Substitutions in a minibinder modelled against a fungal acyl-CoA N-acyltransferase

The surface covered by the binder, on an acyl-CoA N-acyltransferase from Pleosporomycetidae, combined a recess lined by aromatic and aliphatic residues, loops carrying arginines, and an exposed strand edge. The 82-residue binder met it with its third and fourth strands, its second helix and its C-terminal tail. Every structure and outcome described here was a computed prediction, and none was a laboratory measurement.

Target sequence: MSTEQKEESARTKRLLIRPLRLDDANDVFLMRSNPEVMEFTSALPSTDIQKSRDWVSDCITRSNCHNFSMELLPSASTTTSSPEENAMPAPRVIGVIGAMRTPEVGYMINAEYWGKGYASEALQGYMPIFFDHYSGEERHDFADALVDTTHAPSRRVLEKAGFKLLEIRERDFKSPTQGIRDTCVYRMARPA

Starting binder sequence: MIKVELLKELKSGNKKLVLAEIEDDDGEIYFEIALEEKVGDEWEEQLAIVSATLEEAEAVLSSFKSLEEQIEYFEAMDFSRV

A model of the two together, with the target as the first chain:
Amino acid sequence: MSTEQKEESARTKRLLIRPLRLDDANDVFLMRSNPEVMEFTSALPSTDIQKSRDWVSDCITRSNCHNFSMELLPSASTTTSSPEENAMPAPRVIGVIGAMRTPEVGYMINAEYWGKGYASEALQGYMPIFFDHYSGEERHDFADALVDTTHAPSRRVLEKAGFKLLEIRERDFKSPTQGIRDTCVYRMARPA
Amino acid sequence: MIKVELLKELKSGNKKLVLAEIEDDDGEIYFEIALEEKVGDEWEEQLAIVSATLEEAEAVLSSFKSLEEQIEYFEAMDFSRV
């Protein structure tokens, strides 16, 4: 049983990647209510925390999904718990990562934590969990990530994490705010 | 003038998937699968994908054994796009 806990979580330099929980919903709302975070997704920003609680519940209970929180480790959180940031509590969870449409993987990061390498770090910690979980009856020999061709930061994150551009699908997605979009499909092969 | 021809509609409760042929202002044809949800008396588009050919669109619609699984697949798109 200790092996299962170890397989279902990963520690990185700054993050604990551990199963998403319902009590993460307040921190998830900080992400899903932010127009910048949601810009390239298929959804409009949430205006209601209950919708974010419902989203988290769906991520936990939906069939064929396996989703994780990016929780700051105590050493990493000392910056966010600094006395200088006394206007709002620092979040415990700064992102979500996982799979809701296998073999596709996804992530989102609280905008206050962008540009610090957290997304690539989380992907590197998460991808072994993905391939171990999907190694039996539901085996996948690769994982895919979909990103708008113009979303340079996410493309760079995927490349740093070891994904490679597989194809560009022209005019395959209708964004709620930007109209018809082109999509990069990035792929990571299962490690040998 | 944008022209829309509805080709298929698959309903489950207050949600549906709608396949339509779209002719844009330039006369180019493409296909849209939209997830719609009933809000009050109206159906509102929640999200959509597009494809260049009917064959591609129909392949997406036939990928699952049930409409409920198809709807869940479309709903997961907001997380799968990074």

Each candidate was made from the best design available at that point, called the parent, and was compared with it. All substitutions were in the binder.

1. Asp78→Glu: no change in predicted binding. In the binder's second helix, Asp78 had formed a salt bridge with target Arg32, a backbone hydrogen bond to Ser42 and a contact with Ala43. The longer glutamate kept Arg32 and Ala43 but exchanged Ser42 for a hydrogen bond to Trp55. Gains and losses apparently balanced, and the starting design remained the parent.

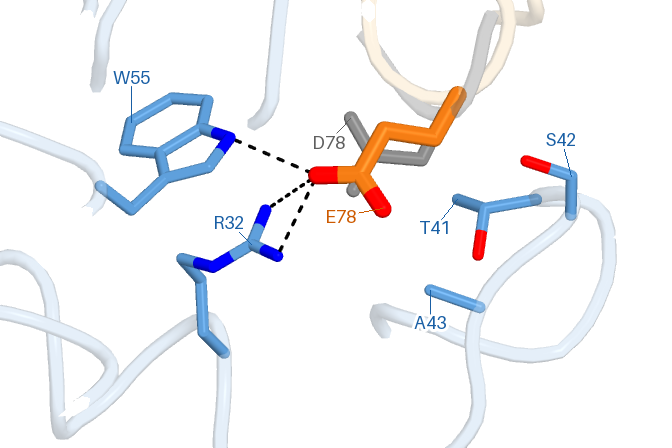
Asp78→Glu, with the old side chain in gray, the new one in orange and target residues, including Arg32, Ser42 and Trp55, in blue. The close-ups each come from a single predicted structure, whose polar contacts are dashed; the text goes by what most predictions agree on, which may be fewer bonds.

2. Leu47→Phe + Glu75→Phe + Arg81→Tyr versus the parent: weaker predicted binding. Phe47, in the fourth strand, lay against target Ser42 as leucine had. Phe75, in the second helix, traded a salt bridge with target Arg62 for contact with Trp55. In the tail, Tyr81 added contact with target Leu146 and hydrogen-bonded to Asp172 instead of Thr183. The lost charge pair may have contributed, but the three effects could not be separated. The candidate was discarded.

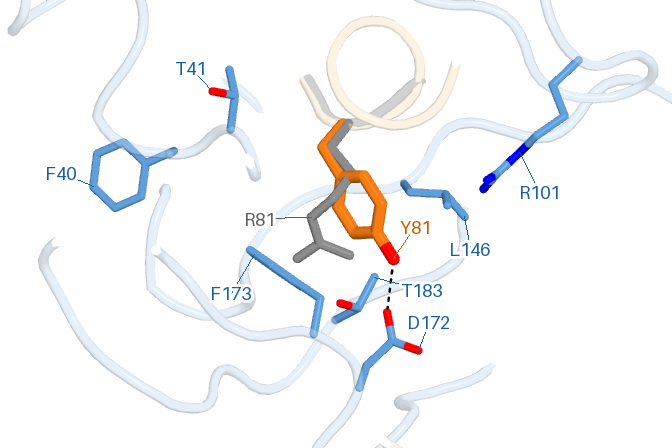
Arg81→Tyr among target Leu146, Asp172, Phe173 and Thr183.

3. Variant Glu45→Arg + Glu72→Leu + Asp78→Gly, assessed against the target: a large loss in predicted affinity. The binder could not be placed reliably. In the parent, these acidic residues had engaged target Lys174, Arg62 and Arg32, respectively. Removing them together, and putting a positive charge near Lys174, plausibly spoiled the electrostatic match. The parent was retained.

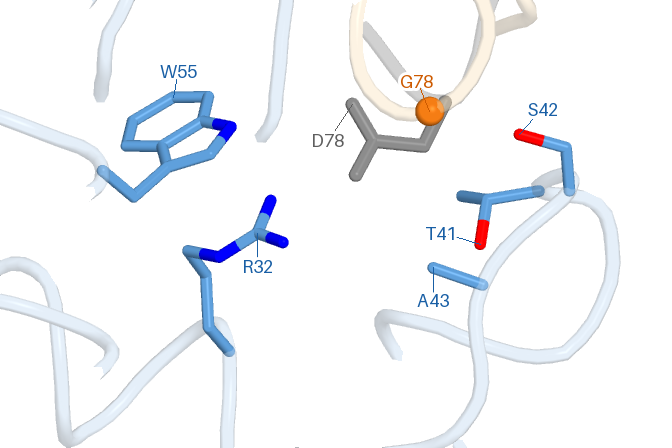
Asp78→Gly near target Arg32, Ser42, Ala43 and Trp55.

4. With Met77→Leu, the binder was expected to bind about as tightly as before. Leucine at this helical position touched the same target residues as methionine, namely Ser42, Arg101 and Phe173, so either nonpolar side chain seemed adequate. A new salt bridge from binder Arg81 to target Asp148 brought no evident benefit, and Met77 was kept.

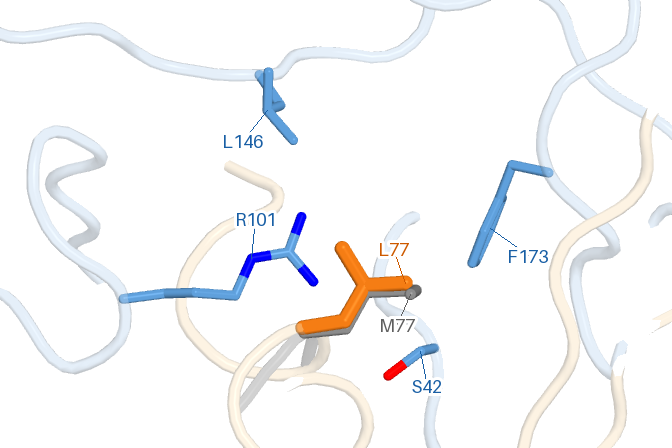
Met77→Leu beside target Ser42, Arg101 and Phe173.

5. Arg81→His: a better binder, by prediction. Histidine preserved the contact with target Phe173 and the hydrogen bond to Thr183, and also lay against Leu146. Binder Ser80 gained a backbone hydrogen bond with that leucine, and binder Glu72 a salt bridge with target Arg62. A compact, polar ring may have suited this site better than a long, flexible cation, although similar Leu146 contacts had appeared in candidate 1 without benefit. This candidate became the parent.

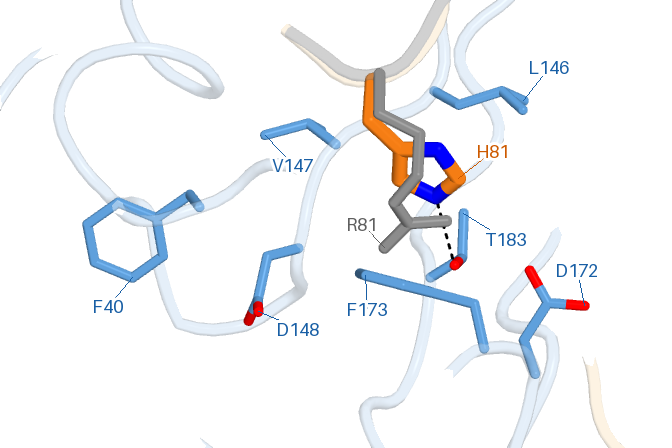
Arg81→His among target Leu146, Phe173 and Thr183.

6. Ala48→Tyr + Glu72→Phe + Tyr73→Pro versus the parent: much weaker predicted binding. No trustworthy arrangement of the complex emerged. Ala48, in the fourth strand, had paired with the backbone of target Lys174, while Glu72 and Tyr73 had held the helix against target Arg62 and Arg101. Added bulk at the strand, a lost salt bridge and a proline within the helix were all possible causes. None of the substitutions was carried forward.

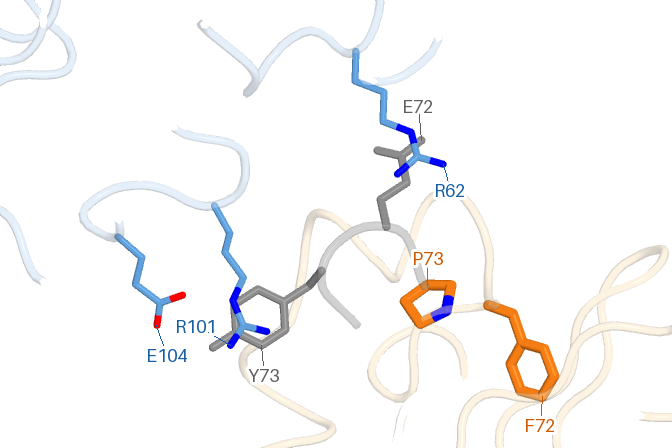
Glu72→Phe + Tyr73→Pro laid onto the parent's pose, with target Arg62, Arg101 and Glu104.

7. Variant Asp78→Pro, assessed against the target: a gain in predicted affinity. Proline kept only the contact with target Ala43, giving up the Arg32 salt bridge and the hydrogen bond to Ser42, so the contacts did not explain the improvement. The ring may have restrained the backbone just ahead of binder Phe79, which neither glutamate nor glycine would have done. The new parent carried Pro78 and His81.

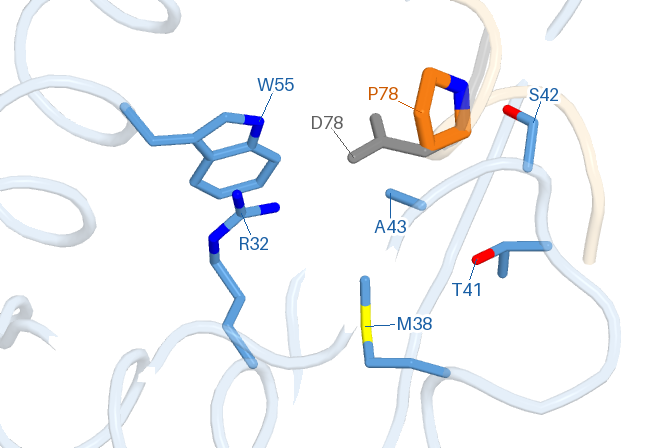
Asp78→Pro near target Arg32, Ser42 and Ala43.

8. With Ala48→Ile, the binder was expected to bind less tightly. Isoleucine maintained both the backbone pairing and the contact with target Lys174, but binder Glu45 lost its salt bridge to that lysine and binder Val50 left target Ile180. The branched side chain probably shifted the way the strands met, a reading compatible with the tyrosine in candidate 6. Ala48 was retained.

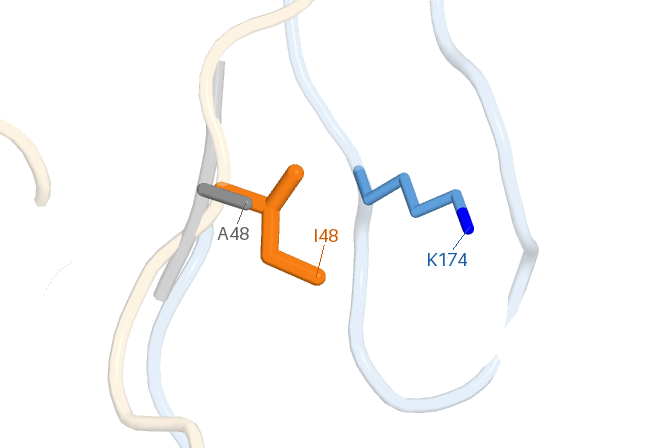
Ala48→Ile beside target Lys174.

9. Glu72→Lys + Phe79→Ala + Val82→Thr: a far worse binder, by prediction. Phe79, late in the second helix, had filled the recess formed by target Trp55, Val96, Ile97, Gly98, Met100, Gly106 and Tyr107, whereas alanine reached only Met100. Lys72 paired with target Asp58 instead of Arg62. The terminal Thr82 added a hydrogen bond to the backbone of target Tyr107 but lost contact with Gly106 and Leu158. The emptied recess was a likely cause, though it was not tested alone here, and the parent stood.

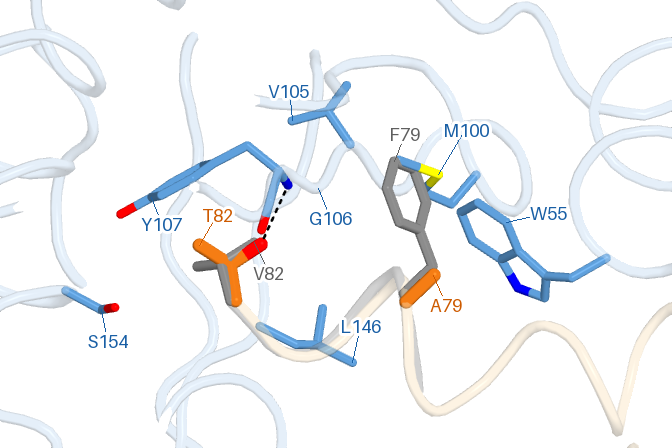
Val82→Thr + Phe79→Ala with target Trp55, Met100, Gly106, Tyr107 and Leu146.

10. Glu32→Met + Val50→Pro + Phe79→Leu versus the parent: much weaker predicted binding. The modelled placement was too uncertain to interpret. Binder Glu32, in the third strand, had formed a salt bridge with target Lys174, which methionine could not do. Val50 had paired with the backbone of target Asp172, and proline lacks the amide hydrogen often needed for such pairing. Leucine also offered less bulk for the recess. The candidate was set aside.

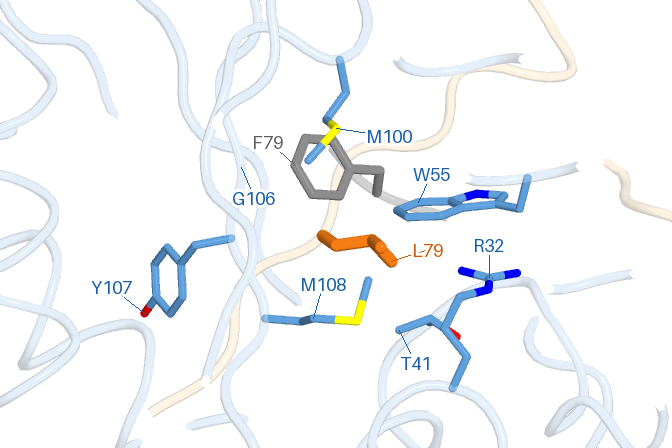
Phe79→Leu near target Trp55, Met100, Gly106 and Tyr107.

11. Variant Leu47→Thr, assessed against the target: essentially no change in predicted affinity. Threonine stayed in contact with target Ser42 and added hydrogen bonds to it, including to its backbone. Such bonds often do little more than replace those made with water, which could explain the neutral result. Leu47 stayed in the parent.

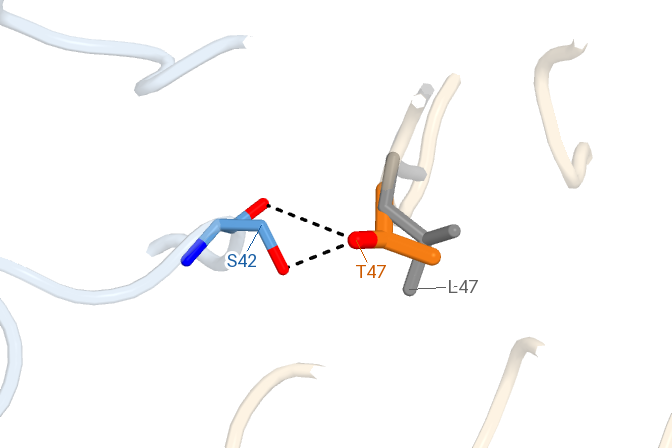
Leu47→Thr beside target Ser42.

12. With Phe79→Leu, the binder was expected to bind far less tightly. Leucine still touched target Trp55, Met100 and Tyr107 but no longer reached Val96, Ile97, Gly98 or Gly106. Binder Ser80 also lost its backbone bond to target Leu146, and binder Glu72 its salt bridge with Arg62. Nonpolar character alone therefore seemed insufficient without the reach of the flat aromatic ring. This single substitution suggested that position 79 could have accounted for much of the loss in candidates 9 and 10. Phe79 was kept.

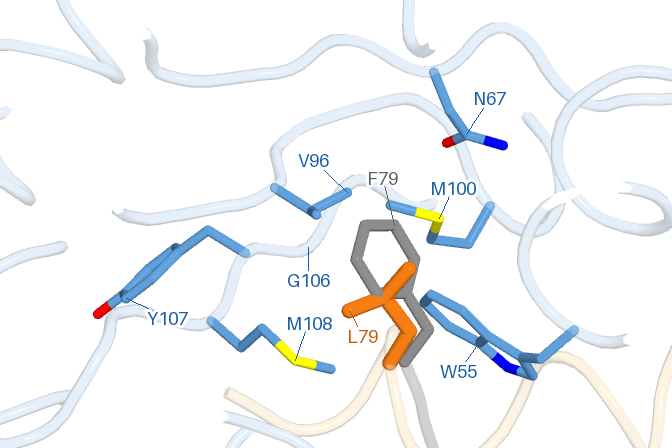
Phe79→Leu among target Trp55, Val96, Met100, Gly106 and Tyr107.

13. Glu28→Pro + Tyr73→Arg + Ala76→Pro: a far worse binder, by prediction. The complex had no dependable geometry. Glu28, in the third strand, had only grazed target Arg171, while Tyr73 had rested against target Arg101 and Ala76 against Met100 and Arg101. Arg73 may have been repelled by Arg101, and the prolines may have distorted the strand or the helix. The parent was unchanged.

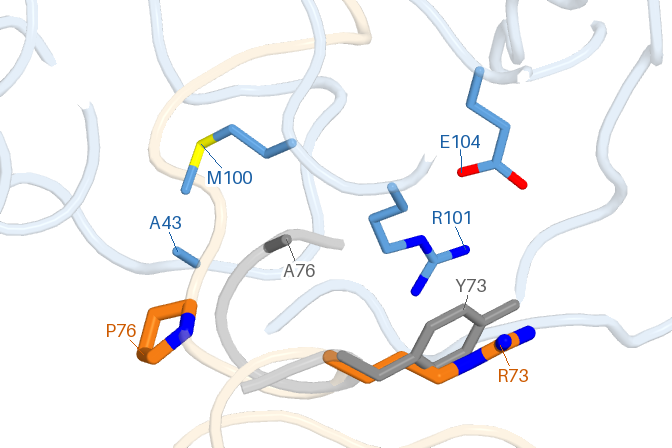
Tyr73→Arg + Ala76→Pro laid onto the parent's pose, with target Met100, Arg101 and Glu104.

14. Glu32→Met + Glu45→Arg + Ala76→Val versus the parent: much weaker predicted binding. Here too the binder's position was unresolved. Both glutamates that had paired with target Lys174 were removed, one of them for a like charge, and valine added bulk where alanine had sat against target Met100 and Arg101. Either disturbance could have been responsible, and the candidate was dropped.

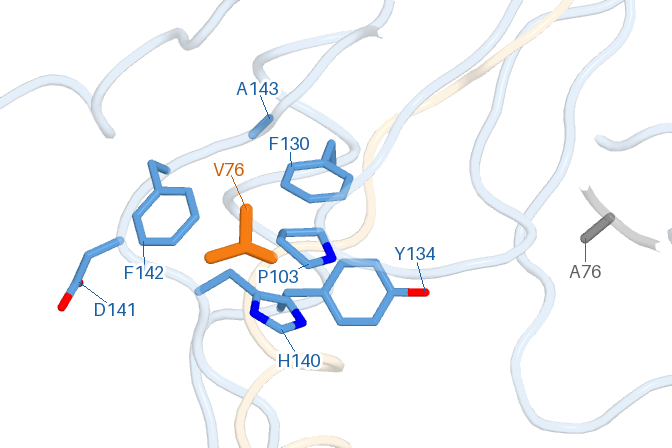
Ala76→Val laid onto the parent's pose, with target residues including Pro103, Phe130, Tyr134 and Phe142.

15. Variant Glu28→Arg + Ile49→Lys + Ala76→Gly, assessed against the target: a gain in predicted affinity. Ile49, in the fourth strand, had made only marginal contact with target Asp172 and Phe173, whereas lysine formed a salt bridge with Asp172 and a hydrogen bond to its backbone. Arg28 lay against target Arg171 despite their like charges, and Gly76 made only faint contact with Met100 and Arg101. The new charge pair was an attractive explanation, but no substitution was isolated. All three were carried forward.

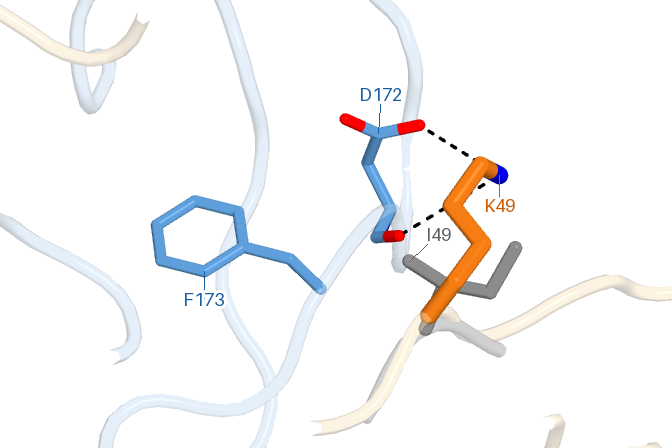
Ile49→Lys beside target Asp172 and Phe173.

Candidate 15 was the best design overall, differing from the start by Glu28→Arg + Ile49→Lys + Ala76→Gly + Asp78→Pro + Arg81→His. It was predicted to bind far better than the starting design, and its interface was modelled with confidence.

Final binder sequence: MIKVELLKELKSGNKKLVLAEIEDDDGRIYFEIALEEKVGDEWEEQLAKVSATLEEAEAVLSSFKSLEEQIEYFEGMPFSHV

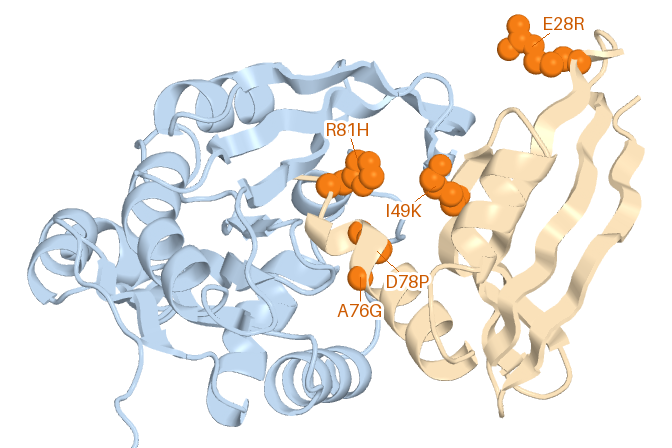
The final complex, with the target in pale blue, the binder in pale orange and the side chains that differ from the start as orange spheres.

The predictions favored an aromatic anchor, binder Phe79, filling the recess between target Trp55, Met100 and Tyr107. Around it they favored proline at 78 and histidine at 81, with the backbones of binder Ser80 and Val82 bonded to target Leu146. Along the target's strand edge from Asp172 to Lys174, they favored backbone pairing through a small residue at binder position 48 and valine at 50.

On evidence from combined substitutions only, they also favored glutamates at binder positions 32 and 45 facing target Lys174, glutamates at 72 and 75 facing Arg62, lysine at 49 facing Asp172, and a very small residue at 76. Positions 47 and 77 tolerated threonine and leucine, respectively. The changes to avoid were a smaller side chain at 79 and added bulk at 48, and, less certainly, loss of the glutamates facing Lys174 and Arg62 or proline at 28, 50, 73 or 76.